Student: How does a binder cover exposed aromatic and aliphatic side chains while also satisfying the polar backbone groups beside them? That is the problem at this site on a FabA-like domain protein from Spirochaetales.

The target sequence is: MESETIRENLPQRIERDALIDLLPHKGKMFLLSRVTQHDTEAHTITSEYDITPECIFYEAASDGVPTWAGFEFMAQGISALTGITNKTLGRYPRPGFILSVSKFKAAVPYLKSGTTIVMKIKEDYRAEMTYSYNCELFASASDGEPAVSSTITVMETEDIMNLFKDE

The starting nanobody is: QWQLVESGGGLVQAGGSLRLSCTASGFTSRIIAMGWYRQTAGNEREWVAFIFDDGSTEYADSVKGRFTISRDNAKNTVYLQMNSLKPEDTAVYYCAAWSGWIGYSSWGQGTPVTVSS

A model of the two together, with the target as the first chain:
């Protein structure tokens, strides 16, 4: 357990190439384009994703992504916040596990290709290894109302496989 | 690792009903979300209905009021009740499920539905 990295302060804007090193996701399931704001003291983050036809959730008929997939974009925003927090504290990245997605609401059925969606995430509370976040997804940076909102509760631990060893 | 098995497809007359089911096996963790997709002529896949672990649901506009998604958490099963079926609903219907692992999902093999006019 004595593995640690050197503590780092990260810039507010973090581009995709630097985010890849902070998160365990790889390949086409990596659903972040950048981070534009983070505050590990207030436990907030703003991330963005540029929707293209290459997105794994893309549907040609709507030329977009269905809004139910918003929970995954928001969850990866949470992963980015925890990754930044771990880096700032000199810790290695750890996987996240969703315990619940609740109060999910979508105001529109699709998010259009060619747009940049914005995820705004704020920690609601934490207890033990459990972290609850209020999450909002905006269809564009200029929208004043979220297209998707939800509460997402996650668990972070190196021993997460021991909790679910029958998988 | 884990498997999704769909059932309940078949041939039905327009105006009829079918109930699809999808059972997950091999899961040892909570299934946080389940949904249905369909693939129609031209190989286009489209979302149909989606349900989260708190029971909240989302539907494609083309099926609202006609289809109902529900789940039985004790059986790890999701259902799609399809009423007032139309020839346009003819497709292969696929089940999908998400476990708690972020970015991890599984898809079923599909169950064909044919709605005759």
């Amino acid at each position: 357990m004595e593995s640690e990295t050197i503590r780092e302060n990260l810039p507010q804007r973090i581009e995709r190439d630097a985010l890849i090193d902070l998160l365990p996701h790889k390949g086409k399931m990596f659903l972040l384009s950048r981070v534009t704001q983070h505050d590990t003291e207030a436990h907030t983050i703003t991330s963005e994703y540029d929707i293209t036809p290459e997105c794994i959730f893309y549907e040609a008929a709507s030329d977009g992504v269905p809004t139910w997939a918003g929970f995954e974009f928001m969850a990866q925003g949470i992963s980015a916040l925890t990754g930044i927090t771990n880096k700032t504290l000199g810790r290695y990245p750890r996987p996240g596990f969703i315990l619940s997605v609740s109060k999910f609401k979508a105001a529109v059925p699709y998010l259009k290709s060619g747009t940049t969606i914005v995820m705004k995430i704020k920690e609601d509370y934490r207890a033990e290894m459990t972290y609850s976040y209020n999450c909002e997804l905006f269809a564009s940076a200029s929208d004043g109302e979220p297209a998707v909102s939800s509460t997402i509760t996650v668990m972070e631990t190196e021993d997460i496989m021991n909790l679910f060893k029958d998988e | 690792q884990w498997q999704l098995v769909e059932s309940g497809g078949g041939l039905v007359q327009a105006g009829g009903s079918l109930r699809l089911s999808c059972t997950a096996s091999g899961f040892t963790s909570r299934i946080i979300a389940m949904g249905w997709y369909r693939q129609t002529a031209g190989n286009e896949r489209e979302w149909v209905a989606f349900i989260f672990d708190d029971g909240s649901t989302e539907y494609a506009d083309s099926v609202k009021g006609r289809f109902t998604i529900s789940r039985d958490n004790a059986k790890n099963t999701v259902y799609l009740q399809m009423n007032s079926l139309k020839p346009e609903d003819t497709a292969v219907y696929y089940c999908a499920a998400w476990s708690g692992w972020i970015g991890y999902s599984s898809w079923g093999q599909g169950t064909p539905v044919t709605v005759s006019s």

Tutor: The site combines helices bearing target Trp68 and Phe71 with a strand running from Gly96 to Ser102. Every structure here, like every gain, loss or tie, is a computational estimate rather than a measurement. Numbering is sequential along each chain, not by an antibody scheme. Changes are always in the binder, and each design is compared with the reference, the best design so far.

Student: What does Ile32Met do in CDR1?

Tutor: It scores far below the starting design. Ile32 rests against target Phe71 and Ile98, and with methionine the binder cannot be placed reliably. A longer, more flexible chain may suit this spot less than a compact, branched one.

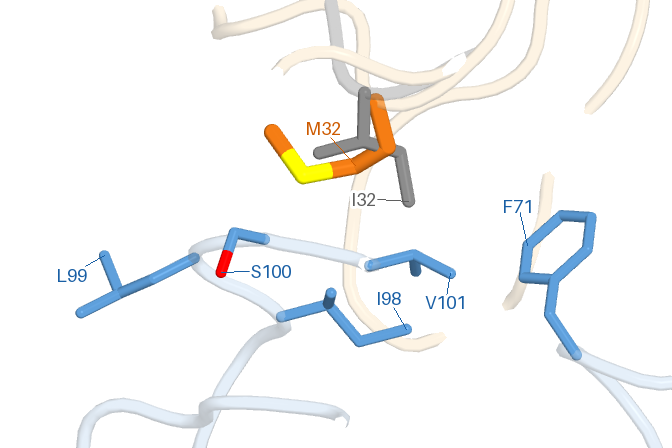
Ile32Met is shown near target Phe71 and Ile98, with the old side chain gray, the new one orange and target residues blue. Only one of the repeated predictions is pictured each time, with dashes for its possible hydrogen bonds; some don't hold up in repeat predictions, and the text doesn't count them.

Student: What about Thr28Lys, Phe50Trp and Asp53Trp?

Tutor: They are predicted to be very damaging. In the reference, Thr28 touches target Glu167, Phe50 meets target Trp68 and Phe71, and Asp53 hydrogen-bonds to the backbone of target Val101. All three grow, so crowding is plausible, but there is no dependable model to confirm it.

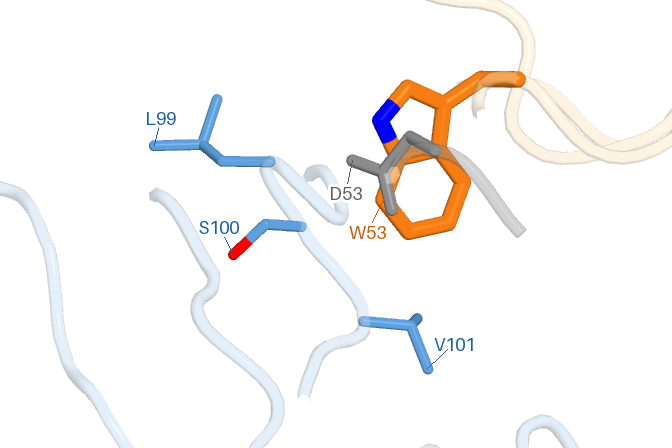
Asp53Trp is shown beside target Leu99, Ser100 and Val101.

Student: And Phe50Trp with Asp54Phe and Ile102Thr?

Tutor: That design also comes out far behind in the prediction. Asp54 bonds to the backbone of target Lys103, while Ile102 in CDR3 nestles among target His25, Ala75, Gln76 and Ile98. The new arrangement is uncertain, but losing a polar group and shrinking a hydrophobic one could both hurt.

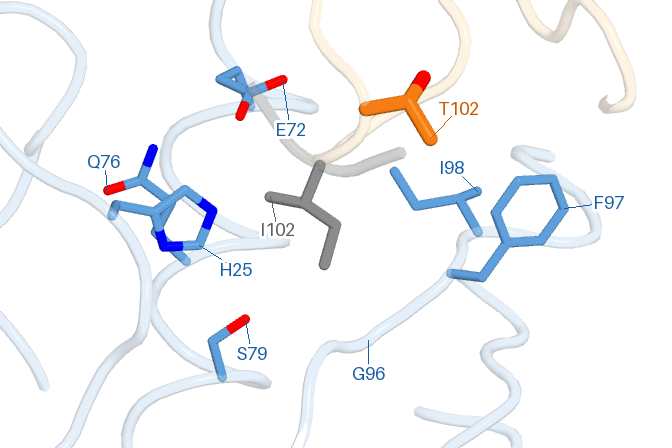
Ile102Thr is laid onto the reference pose near target His25, Gln76 and Ile98.

Student: How do Thr28Asn, Gly100Ser and Gly103Ala fare?

Tutor: They score below the reference. Both glycines bond through their backbones, Gly100 to target Ile98 and Gly103 to target Glu72. Side chains might hinder that close approach, though the variant's position is unresolved and Thr28Asn may contribute.

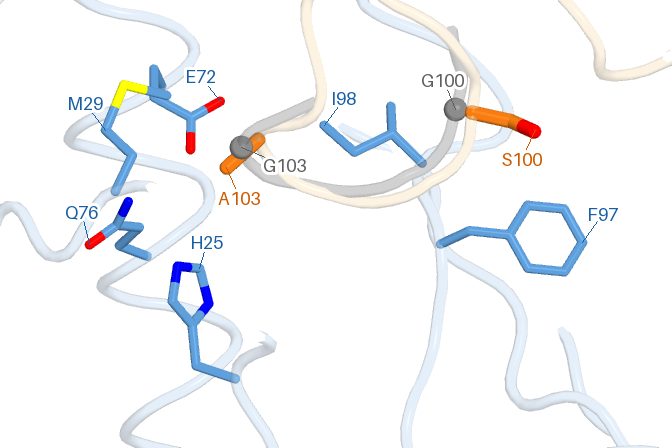
Gly103Ala and Gly100Ser are shown with target His25, Glu72 and Ile98.

Student: What happens with Phe52Met, Glu58Asp and Gly100Met?

Tutor: This is expected to be a much weaker binder. Phe52 lies against target Phe71, Val101 and Phe104, and Glu58 also reaches that Phe104. Removing a ring from this hydrophobic cluster may be costly, but no trustworthy complex emerges, and the changes cannot be separated.

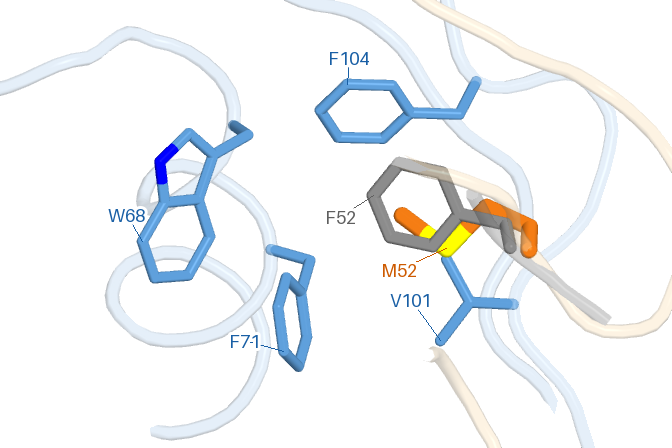
Phe52Met is shown among target Trp68, Phe71, Val101 and Phe104.

Student: What of Ile32Val, Asp53Asn and Asp54Gly?

Tutor: That design scores far above the start and becomes the reference. Val32 keeps target Phe71 and Ile98 and adds Val101. Asn53 bonds to the backbone of target Leu99 as well as Val101, plausibly because an amide both donates and accepts hydrogen bonds. Gly54 pairs its backbone with that of target Val101.

The binder also shifts: Phe52 reaches target Trp68 and Ser56 bonds to the backbone of target Lys103 and Phe104, while Ser29 and Arg30 give up contacts. No single change can take the credit.

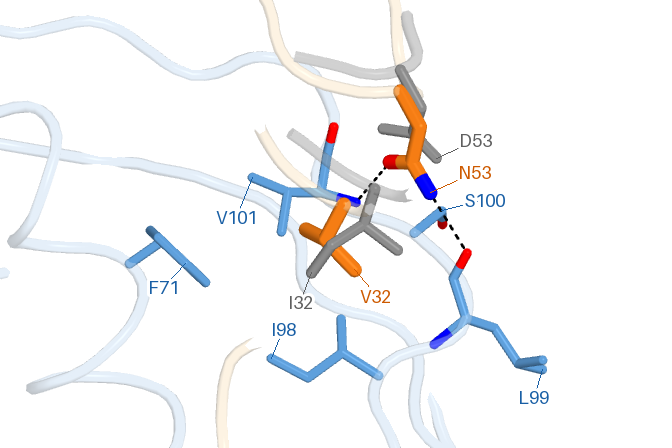
Ile32Val and Asp53Asn are shown with target Phe71 and the strand from Ile98 to Val101.

Student: From there, what do Gly26Asp, Gly100Pro and Trp101Tyr do?

Tutor: The result is predicted to bind worse. Trp101 touches a broad patch including target His25, Ile78, Ser79 and Ile98. Tyr101 instead bonds to the backbone of target Gly96 and Phe97 and leans on target Phe97 and Phe164, which may not repay the lost packing. Pro100 only grazes the target, and position 26 makes no lasting contact either way.

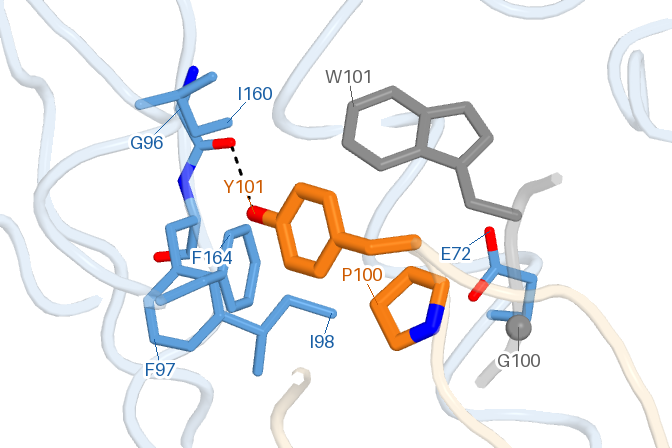
Trp101Tyr and Gly100Pro are shown near target Gly96, Phe97 and Phe164, with the old binder laid onto the new pose.

Student: And Ser56Met with Trp101Gln?

Tutor: The pair falls far behind in the prediction. Methionine lacks the hydroxyl that Ser56 offers the backbone of target Lys103 and Phe104, and glutamine puts a polar amide where tryptophan meets largely hydrophobic surface. Either could matter, but the new contacts cannot be modelled with confidence.

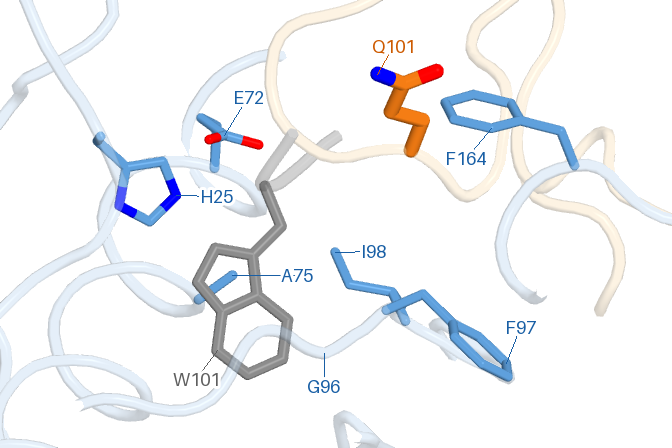
Trp101Gln is laid onto the reference pose near target His25, Phe97 and Ile98.

Student: How about Arg30Tyr, Asn53Ile and Gly100Tyr?

Tutor: They score far below the reference. Tyr30 keeps the contact with target Phe97, and Tyr100 gains many, including hydrogen bonds to target Ala75 and Ser79. However, Ile53 has no side-chain amide, and Val32 and Gly54 both lose hold of target Val101. Added contacts apparently need not compensate for a disturbed fit along the strand.

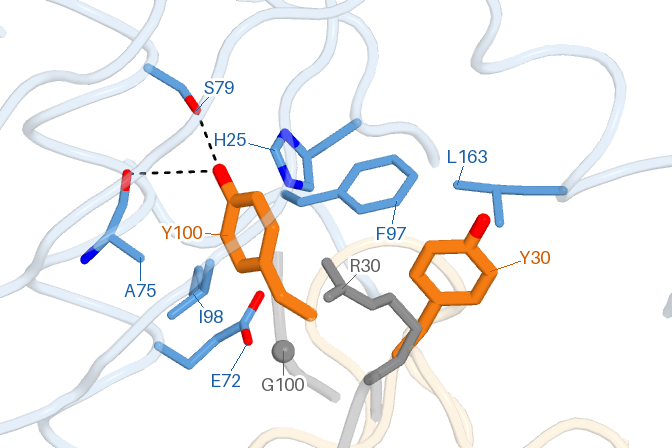
Gly100Tyr and Arg30Tyr are shown with target Ala75, Ser79 and Phe97.

Student: What does Glu58Ile do alone?

Tutor: It is predicted to be advantageous, and is carried forward. Glu58 touches target Phe104 and bonds to the backbone of target Ala106, whereas Ile58 sits against target Trp68. A nonpolar neighbour probably suits that ring well. CDR3 adjusts too: Gly100 gains a backbone bond to target Ile98, while Trp101 leaves target Glu72, Ser79 and Ile98 and reaches Ile160.

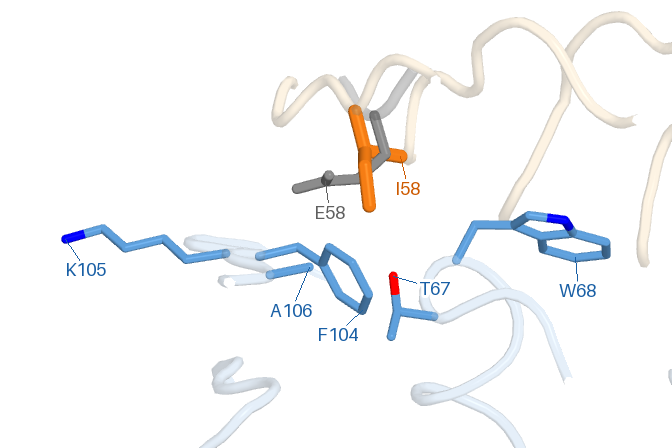
Glu58Ile is shown with target Trp68, Phe104 and Ala106.

Student: What about Ala33Val and Trp101Leu?

Tutor: They come out ahead in the prediction, and both join the reference. Val33 adds target Trp68 to alanine's contact with Phe71. Where Trp101 lies against target Phe97, Ile160 and Met161, Leu101 settles among target His25, Ala75, Gln76, Phe97 and Ile98, its backbone bonding to His25 and Glu72. Gly100 loses its bond to the strand. Leucine may fit more easily between helix and strand, but either change could drive the gain.

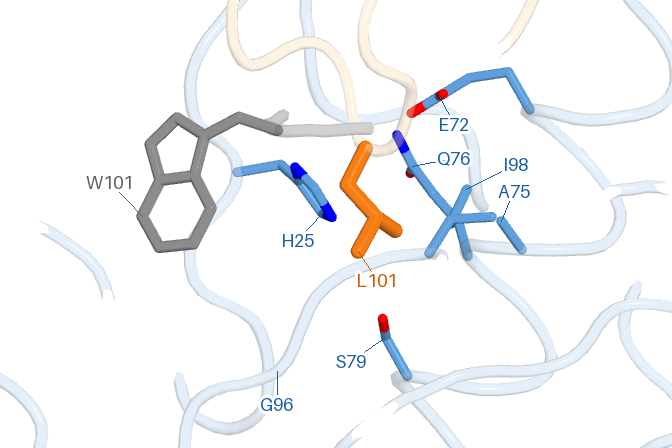
Trp101Leu is shown among target His25, Ala75, Gln76 and Ile98, with the old binder laid onto the new pose.

Student: And Asn53Leu, Ser56Phe and Leu101Thr?

Tutor: A much weaker binder is expected. Asn53 and Ser56 lose the polar groups that engage the target backbone, and threonine offers less hydrophobic surface than Leu101. That explanation rests on the old contacts, since the variant finds no convincing placement.

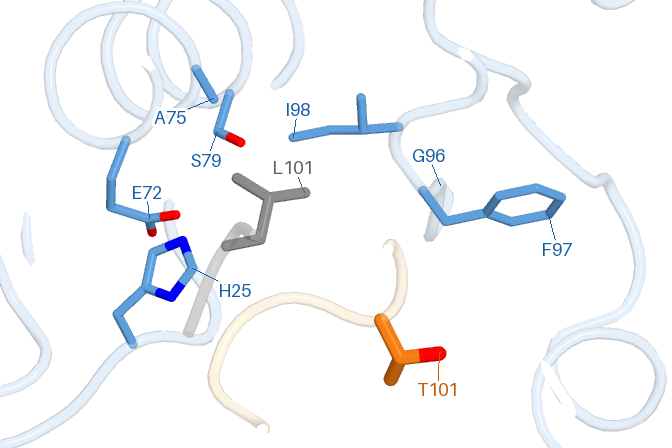
Leu101Thr is laid onto the reference pose near target Ala75, Phe97 and Ile98.

Student: How do Ser56Asp, Ile102Gly and Tyr104Pro compare?

Tutor: This design scores above the reference and replaces it. Asp56 keeps the bonds to the backbone of target Lys103 and Phe104 and now also rests against that lysine, whose positive charge may favor a carboxylate. Ile102 has no steady contact by this stage, and Gly102 only brushes target His25, Met29 and Glu72. Binder position 104 makes no regular contact either way, so contacts explain little about the CDR3 changes.

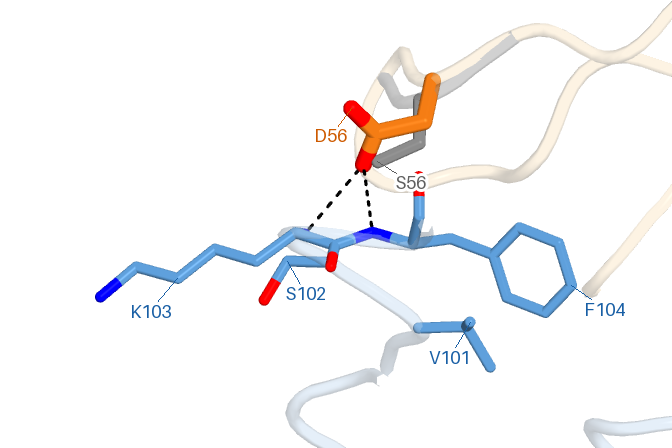
Ser56Asp is shown beside target Lys103 and Phe104.

Student: What does Phe52Tyr do?

Tutor: It is predicted to be tolerated, scoring about the same, so the reference keeps Phe52. Both rings meet target Trp68, Phe71, Val101 and Phe104. Tyrosine adds a bond to the backbone of that Trp68, perhaps only repaying the cost of taking its hydroxyl out of water.

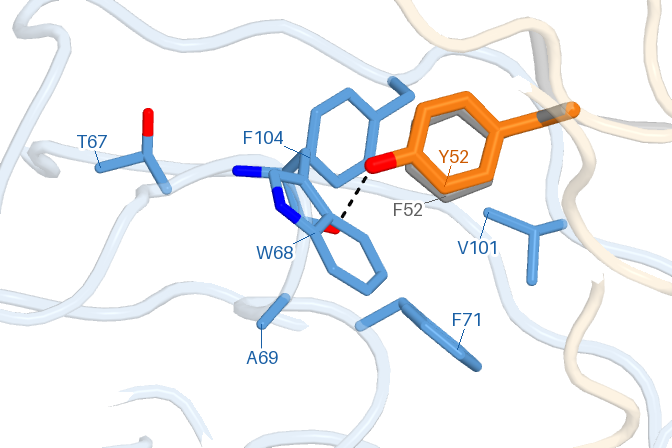
Phe52Tyr is shown among target Trp68, Phe71, Val101 and Phe104.

Student: And Ser99Thr with Leu101Ile?

Tutor: Binding is predicted to be worse. Binder position 99 only skims target Ile98 in either form. Ile101 keeps target Phe97 and Ile98 but loses Ala75 and Gln76, suggesting that branching nearer the backbone fits less well. Val33, Tyr37 and Phe52 also lose interactions with target Trp68.

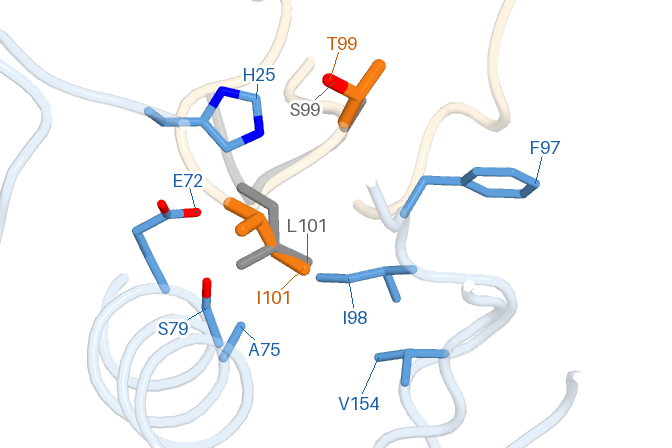
Leu101Ile and Ser99Thr are shown with target Ala75, Phe97 and Ile98.

Student: What about Phe50Glu, Gly100Asp and Leu101Thr?

Tutor: They come out behind in the prediction. Asp100 gains a bond to the backbone of target Ile98, but Thr101 gives up leucine's contacts and merely grazes target Met29. Glu50 still touches target Trp68, though a charge probably suits that ring less than phenylalanine does. Binder Tyr37 and Glu44 lose their hydrogen bonds too.

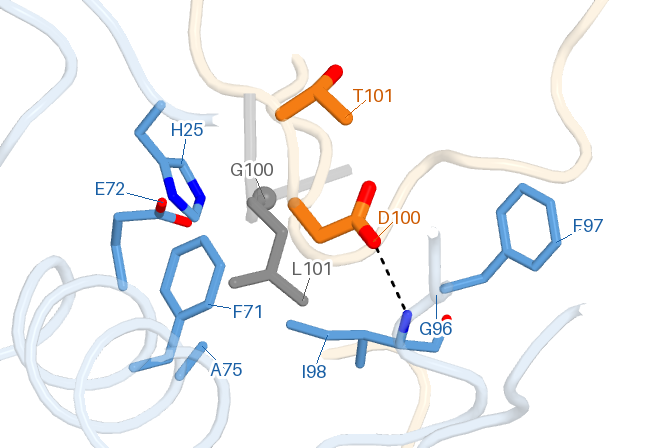
Leu101Thr and Gly100Asp are shown with target Glu72, Ala75 and Ile98.

Student: Which design is best overall?

Tutor: The one carrying Ile32Val, Ala33Val, Asp53Asn, Asp54Gly, Ser56Asp, Glu58Ile, Trp101Leu, Ile102Gly and Tyr104Pro. It scores far above the start, and its interface is predicted with confidence.

Its sequence is: QWQLVESGGGLVQAGGSLRLSCTASGFTSRIVVMGWYRQTAGNEREWVAFIFNGGDTIYADSVKGRFTISRDNAKNTVYLQMNSLKPEDTAVYYCAAWSGLGGPSSWGQGTPVTVSS

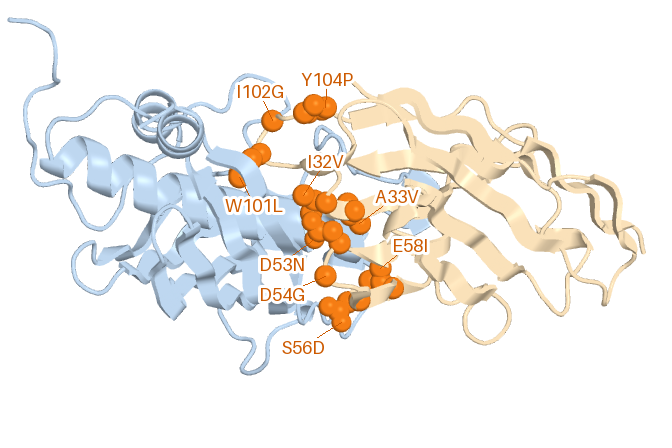
The whole final complex is shown with the target pale blue, the binder pale orange and side chains that differ from the start as orange spheres.

Student: So what does this target want from a binder?

Tutor: The predictions favor hydrophobic cover over target Trp68 and Phe71: compact valines at binder positions 32 and 33, phenylalanine at 50, phenylalanine or tyrosine at 52, and isoleucine at 58. Binder Tyr37, Trp47 and Trp98 also surround Trp68, though no change tests them.

Along the target backbone from Leu99 to Phe104, they favor small hydrogen-bonding partners: binder Asn53, Gly54, and aspartate or serine at 56. Between target Ala75 and Ile98, they favor leucine at binder position 101.

They disfavor methionine at 32, and designs with bulky hydrophobic residues at 53, 54 or 56, polar residues or isoleucine at 101, or replacements for Phe50 or Gly100. Only Ile32Met, Glu58Ile and Phe52Tyr are tested alone, so the other preferences are inferences from combinations.